Side-chain swaps in a minibinder against a blue copper domain protein

The target was a blue (type 1) copper domain-containing protein from unclassified Bacteroidota, possibly a single domain of it. All structures and changes in binding described here were computed, and none was observed experimentally.

Target sequence: MKTQLITLGIAATLLASCGGESPKSTEAASQNAPAQSYEFTVNAVGNTMSDMSYDTKELKVKAGSKVKVNLTNTGSDAAMLHNIVFVKQGTEKDVAMEGINLKDQNYFNSTNANVIAGSAVAQPGASVTLEFTAPEAGTYTYICTYPGHWQKMQGVLIVE

Starting binder: QKMELFKEYLKQFFTKEQLEEIERKSGGSEKLYIKYSLDYYKKKGDEEPLKFIKEIAYVLFFKQ

The two are predicted to dock like this:
């Protein structure tokens, strides 16, 4: 038996006869397939404002998938504090600027509608993990929001 | 404290010795401290650090 067809013929026939059992209970069907899952390691590298970067410039996932990002800060300089914050494309500066006043919130506003997800700060030599559900298909940016870092610390999330 | 955050963020742009000099020249004035940190990079003609320092100062002290 194939994974399709339930949506076709059955709904037509027989809501009236079953006394209100609705095919809208198809919520059980929507739970049948687990979301795809992805795990990435992204290294924040470099020790100066001029040589810092993410080693990975592009991540690709399917919409609605579970995404796990392990951010490893390989820097040693005390000013190399890094997070990874996924944002709507074109909002990088605005999100980063808002973060300047948000030290106690890992330098980003998690309630900003332009923020998809964001990690805690990885200190030099440390790692942090971010888990989130991939948004709708489109192109997104990930940045470091520690003040002054966003232009050098960028990558692209492609959601298909 | 916003001034403490500003000084912490400036560590990316200045050596410890440079920050101590700015502190001495400012004489405890927060307004002069901010001014001298900007003046340093204006005199060097290094536009990228100057831009970031201006943006940090704007957000911490002038944006509502």
């Amino acid at each position: 038996m194939k994974t399709q067809l339930i949506t076709l013929g059955i709904a037509a026939t027989l809501l009236a006869s079953c006394g209100g059992e609705s095919p809208k209970s198809t919520e059980a069907a929507s739970q049948n397939a687990p979301a795809q899952s992805y795990e990435f390691t992204v290294n924040a590298v470099g020790n100066t404002m001029s040589d810092m970067s993410y080693d990975t410039k592009e991540l690709k996932v399917k919409a609605g998938s579970k995404v796990k990002v392990n951010l490893t800060n390989t820097g040693s300089d005390a000013a190399m504090l890094h997070n990874i914050v996924f944002v709507k494309q074109g909002t990088e500066k605005d999100v980063a600027m808002e973060g300047i006043n948000l030290k106690d919130q890992n330098y980003f506003n998690s309630t900003n509608a332009n923020v998809i997800a964001g990690s805690a700060v990885a200190q030099p030599g440390a790692s942090v993990t971010l888990e989130f559900t991939a948004p709708e298909a489109g192109t997104y940016t990930y940045i470091c929001t520690y003040p002054g870092h966003w232009q050098k610390m960028q990558g692209v999330l492609i959601v298909e | 404290q916003k001034m403490e955050l500003f000084k912490e963020y400036l560590k990316q742009f200045f050596t410890k010795e440079q920050l101590e000099e700015i502190e001495r020249k400012s004489g405890g004035s927060e307004k002069l401290y901010i001014k001298y940190s900007l003046d340093y990079y204006k005199k060097k003609g290094d536009e990228e650090p100057l831009k970031f320092i201006k943006e940090i100062a704007y957000v911490l002290f002038f944006k509502q």

The 64-residue starting design sat on the target through helices 1 and 4. On helix 1, the binder's Leu5 and Glu8 met target Lys103, while Tyr9, Gln12 and Phe13 covered loops bearing target Met49, Tyr107 and the stretch from Tyr146 to His149. On helix 4, the binder's Phe52 touched target Gly148 and Gln151, and Glu55, Ile56, Val59 and Leu60 lay along the target's helical residues Lys93, Met97, Ile100 and Asn101. Each mutant carried one swap in the binder and was compared with the template, the best design up to that point.

1. The p.Ile56Met mutant was predicted to bind far worse. In helix 4, Ile56 had rested against target Ile100 and Pro147, whereas the mutant could not be placed reliably. Methionine is also hydrophobic, but its longer, flexible chain may have fitted that space poorly.

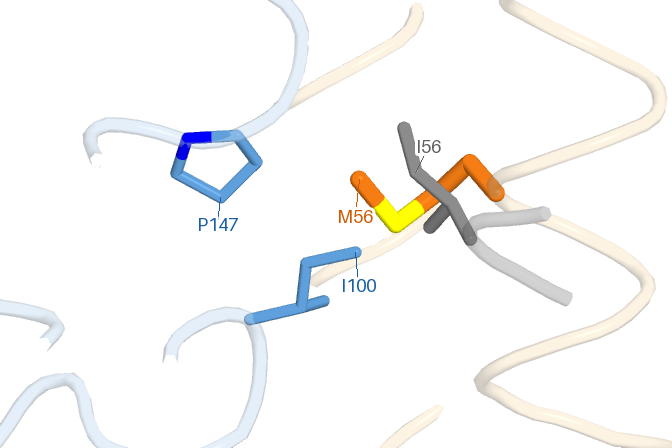
The p.Ile56Met swap near target Ile100 and Pro147, with the old side chain gray, the new one orange and target residues blue. The close-ups each come from a single predicted structure, whose polar contacts are dashed; a bond that most other predictions lack is treated as absent in the text.

2. With p.Gln12Tyr, predicted association was strongly disfavored. Gln12, on helix 1, had hydrogen-bonded to target His149 and the Pro147 backbone while touching Met49, Ala79 and Tyr146. No dependable pose emerged with tyrosine, whose ring probably could not reproduce the amide's bonds in that space.

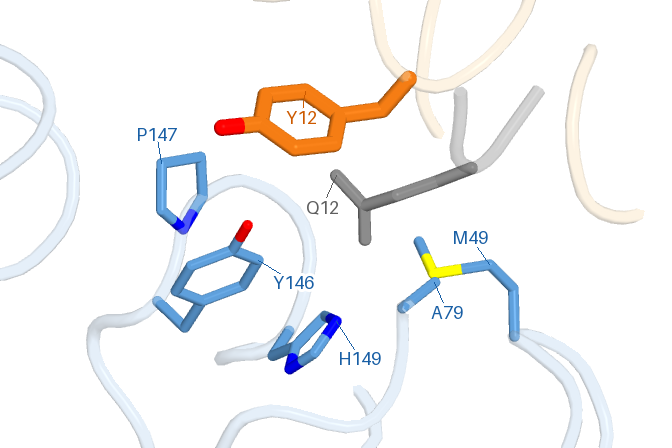
The p.Gln12Tyr swap among target Met49, Tyr146, Pro147 and His149.

3. For p.Tyr9His, the computed binding outlook was strongly negative. Tyr9, also on helix 1, had lain against target Tyr107, Tyr146 and Pro147 and hydrogen-bonded to the Ile100 backbone. The mutant's placement was uncertain, perhaps because histidine was too polar for this hydrophobic patch.

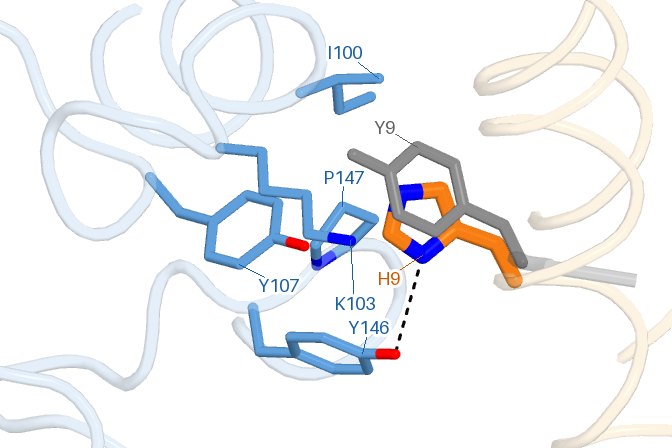
The p.Tyr9His swap near target Ile100, Tyr107, Tyr146 and Pro147.

4. The p.Glu8Lys mutant was expected to bind much more weakly. Glu8, on helix 1, had formed a salt bridge with target Lys103, and reversing its charge left no trustworthy pose. Repulsion between the lysines was a likely cause.

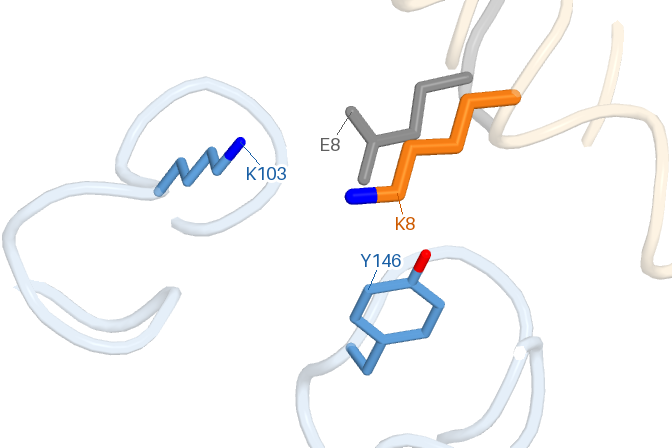
The p.Glu8Lys swap near target Lys103 and Tyr146.

5. For the binder carrying p.Glu55Ile, modelled association fell far below the template's. Glu55, in helix 4, had paired with target Lys93 and leaned on Met97. With isoleucine the complex was poorly defined, suggesting that hydrophobicity could not replace a long, acidic side chain there.

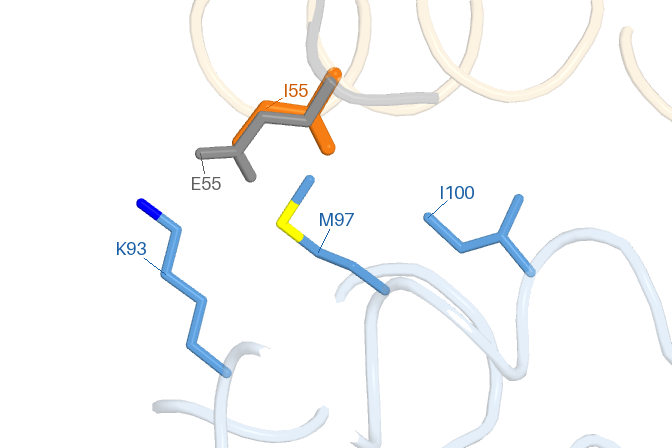
The p.Glu55Ile swap near target Lys93, Met97 and Ile100.

6. The predicted outlook for p.Gln12Glu was very poor, with no reliable binding arrangement. Glutamate has nearly glutamine's shape, but it is charged and cannot donate a hydrogen bond to the backbone carbonyl of target Pro147. Either difference may have mattered.

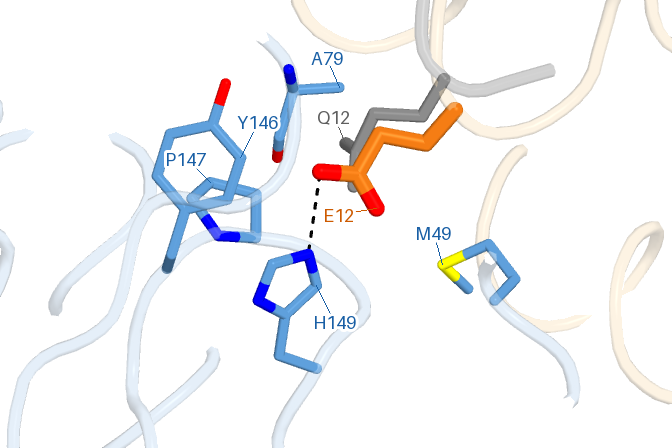
The p.Gln12Glu swap among target Met49, Tyr146, Pro147 and His149.

7. The p.Pro49Met mutant was predicted to bind better and became the template. The binder's Pro49, in helix 4, had made no lasting target contact, but methionine reached the target's own Met49. Binder Phe52 also traded target Gly148 for Met49. The added hydrophobic contact probably helped, and removing a helical proline may have contributed.

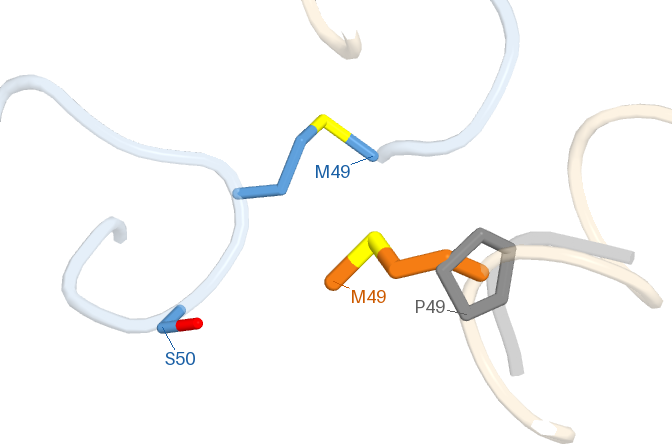
The p.Pro49Met swap beside target Met49 and Ser50.

8. With p.Tyr9Val, computed association was on par with the template, which stayed in place. Of tyrosine's target partners, valine kept only Pro147. Binder Leu60 gained contact with target Asn101, but Lys2 and Val59 lost their hydrogen bonds to it, and the binder's Glu8 lost its salt bridge. The contacts did not explain why these losses cost so little.

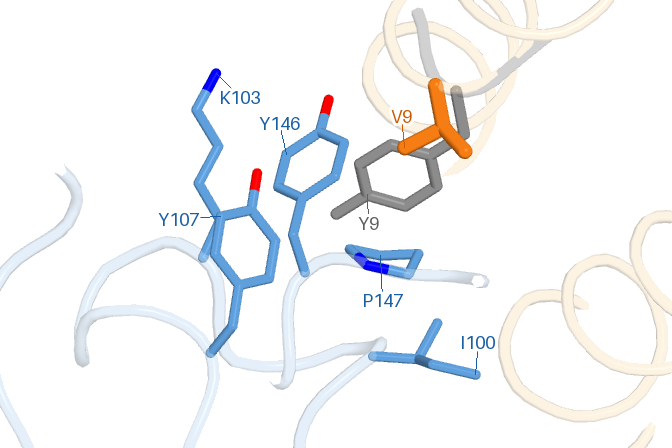
The p.Tyr9Val swap near target Ile100, Tyr107, Tyr146 and Pro147.

9. For p.Gln12Met, the modelled outlook was negative. Methionine still touched target Met49, Tyr146, Pro147 and His149, but without glutamine's hydrogen bonds, and binder Val59 lost its backbone bond to target Asn101. Filling the site was apparently not enough without the amide.

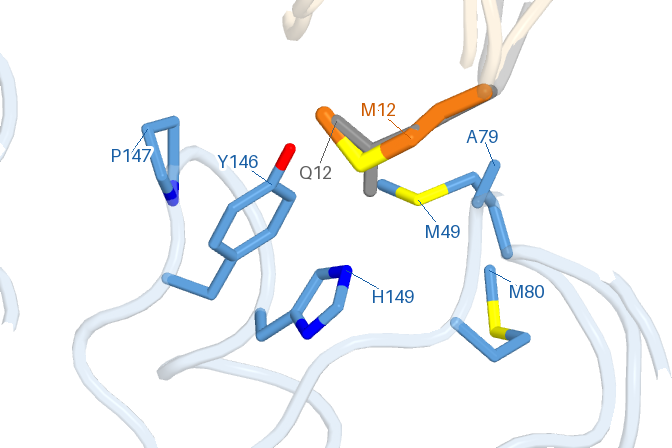
The p.Gln12Met swap among target Met49, Tyr146, Pro147 and His149.

10. The p.Gln12Leu mutant was expected to bind far worse, and its position on the target was unresolved. Like methionine, leucine could not hydrogen-bond to target Pro147 or His149, and its branched shape may have been harder to accommodate.

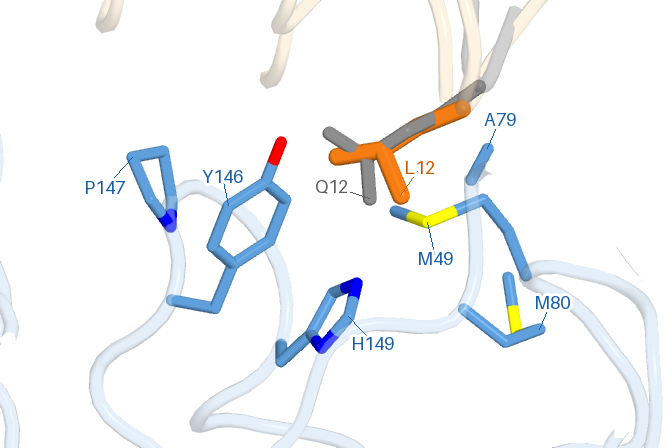
The p.Gln12Leu swap among target Met49, Tyr146, Pro147 and His149.

11. With p.Glu8Trp, predicted association was heavily disfavored. The swap removed the acidic partner of target Lys103, and no convincing complex formed in the model. The large, rigid indole may have crowded the interface.

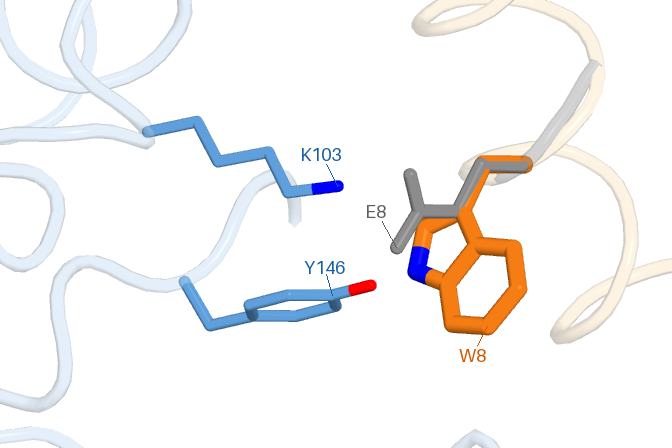
The p.Glu8Trp swap, laid onto the earlier design's pose, near target Lys103 and Tyr146.

12. The computed outlook for p.Tyr9His, now on the Met49 template, was again strongly negative. Once more there was no dependable pose, consistent with a polar ring being ill suited to target Tyr107, Tyr146 and Pro147.

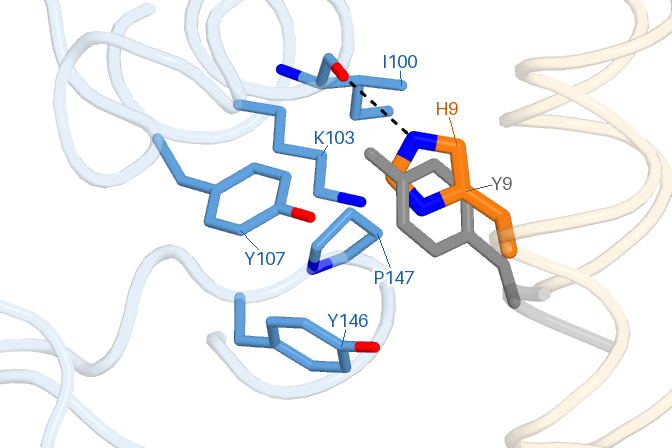
The p.Tyr9His swap near target Ile100, Tyr107, Tyr146 and Pro147.

13. The p.Glu55Pro mutant was predicted to bind far worse and could not be placed with confidence. In this template, Glu55 touched target Met97 without a steady salt bridge. Proline probably gave up that reach and distorted helix 4 as well.

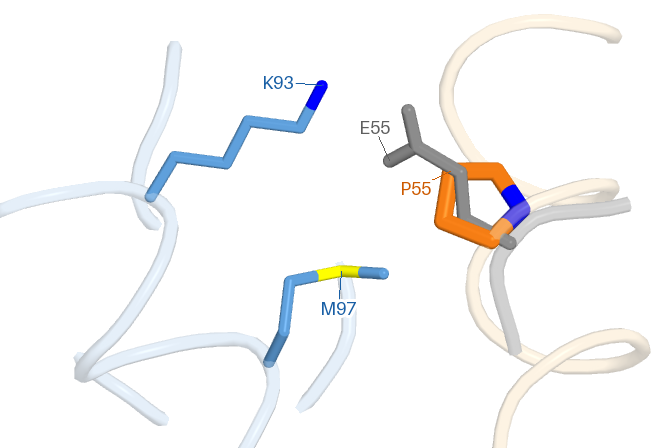
The p.Glu55Pro swap near target Lys93 and Met97.

14. For the binder carrying p.Phe52Glu, modelled association was favored, and this mutant became the template. Phe52, in helix 4, had rested on target Met49, whereas glutamate hydrogen-bonded to target Gln151. The new bond, the removal of a bulky ring, or both could have accounted for the gain.

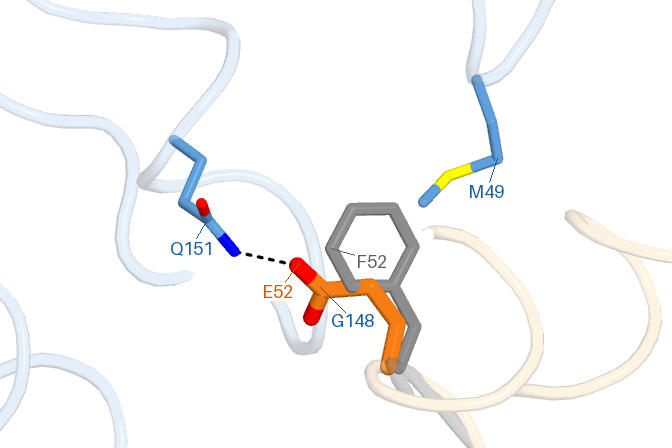
The p.Phe52Glu swap near target Met49, Gly148 and Gln151.

15. The predicted outlook for p.Glu8Met was neutral, and the template kept Glu8. Methionine replaced the salt bridge with nonpolar contact against target Lys103. The charge pair thus seemed dispensable when a flexible, uncharged chain could lie along the lysine.

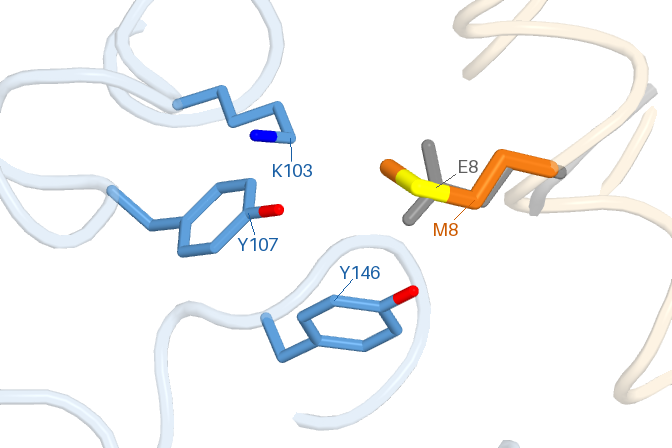
The p.Glu8Met swap near target Lys103, Tyr107 and Tyr146.

16. The p.Glu52Ile mutant was expected to bind better and took over as the template. Isoleucine gave up the hydrogen bond to target Gln151 and settled against target Met49. Phenylalanine had touched that residue too, so the contacts alone did not explain the gain, but a more compact hydrophobic group may have fitted better.

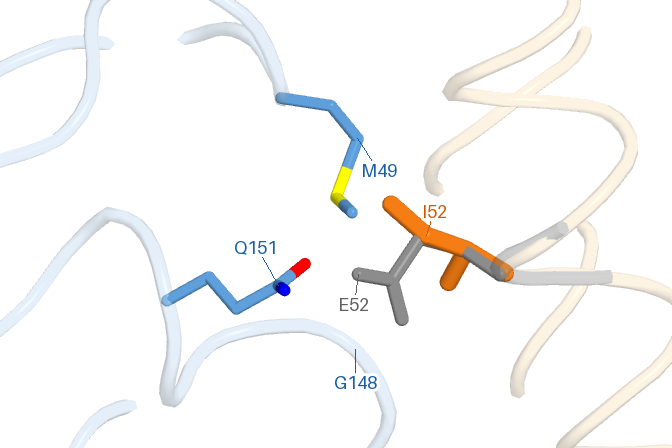
The p.Glu52Ile swap near target Met49, Gly148 and Gln151.

17. With p.Tyr9Trp, computed association was strongly disfavored. Tryptophan kept target Tyr146 and Pro147 but lost Tyr107 and the bond to Ile100. It hydrogen-bonded to the Pro147 backbone, while binder Gln12 lost its own bond there and binder Leu5 left target Lys103. The larger ring appeared to disturb its neighbors.

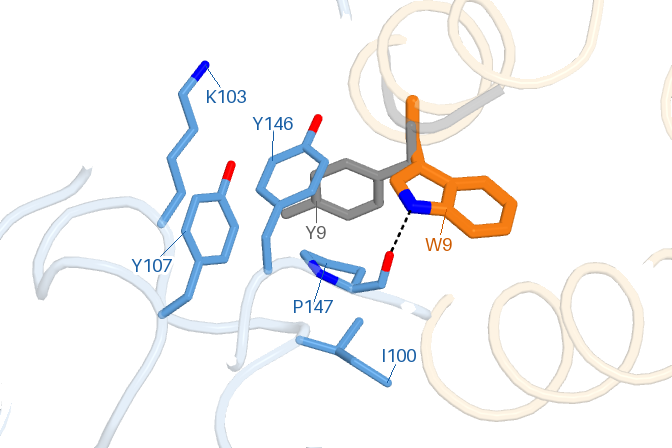
The p.Tyr9Trp swap near target Lys103, Tyr107, Tyr146 and Pro147.

18. For p.Ile56Asn, the modelled outlook was very poor, and no reliable pose was found. Asparagine put a polar amide where isoleucine had met target Ile100 and Pro147. Together with the methionine result, this suggested that the site needed both hydrophobicity and the right shape.

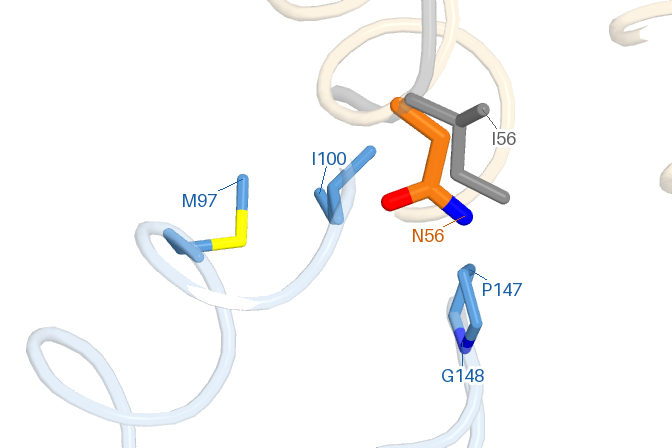
The p.Ile56Asn swap near target Met97, Ile100, Pro147 and Gly148.

19. The p.Tyr9Phe mutant was predicted to bind about as well as the template, which kept Tyr9. The ring still met target Tyr107, Tyr146 and Pro147, although its bond to Ile100 disappeared, as did binder Val59's bond to target Asn101. As with valine, the hydroxyl seemed expendable.

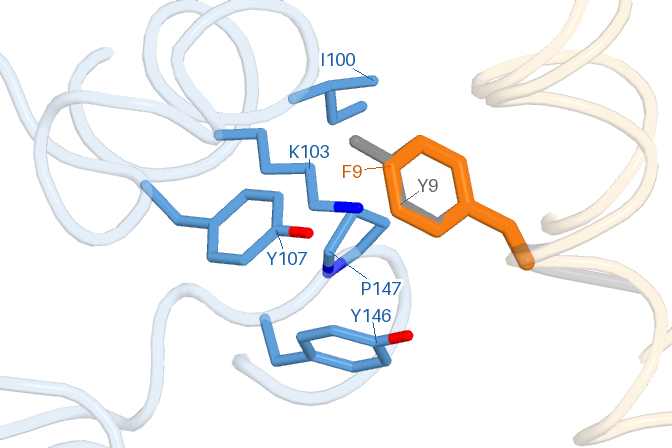
The p.Tyr9Phe swap near target Ile100, Tyr107, Tyr146 and Pro147.

The best design overall was mutant 16, which differed from the start by p.Pro49Met and p.Phe52Ile. It was predicted to bind far better than the starting design, with a confidently modelled interface.

Final binder: QKMELFKEYLKQFFTKEQLEEIERKSGGSEKLYIKYSLDYYKKKGDEEMLKIIKEIAYVLFFKQ

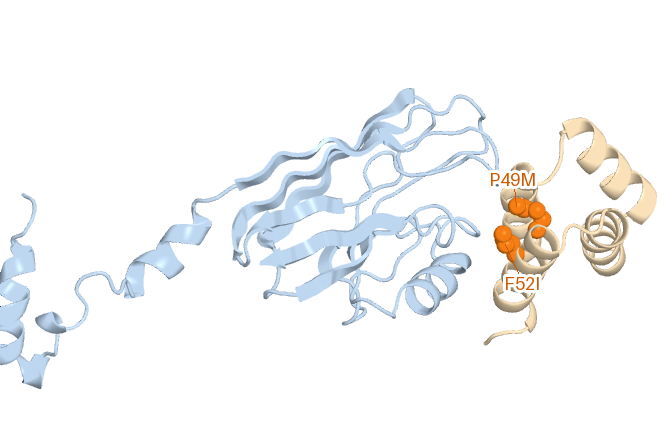
The final complex, with the target pale blue, the binder pale orange and the side chains that differ from the start shown as orange spheres.

The predictions favored a binder that covered target Met49 with methionine at position 49 and isoleucine at 52, while preserving Gln12 and Ile56. Position 12 needed its neutral amide for target Pro147 and His149, since the aromatic, acidic and aliphatic replacements all did worse. Position 56 favored isoleucine against target Ile100 and Pro147 over a longer or polar chain, and position 55 favored glutamate, near target Lys93 and Met97, over isoleucine or proline.

Helix 1 allowed some latitude elsewhere in the predictions. Position 9 accepted tyrosine, phenylalanine or valine against target Pro147, with histidine and tryptophan to be avoided. Position 8 accepted glutamate or methionine beside target Lys103, but neither lysine nor tryptophan. The binder's Lys2, Leu5, Phe13, Val59 and Leu60 also contacted the target in the final model, and its Lys51 sat close to the like-charged target Lys93, but these positions were never varied, so their preferences remained unknown.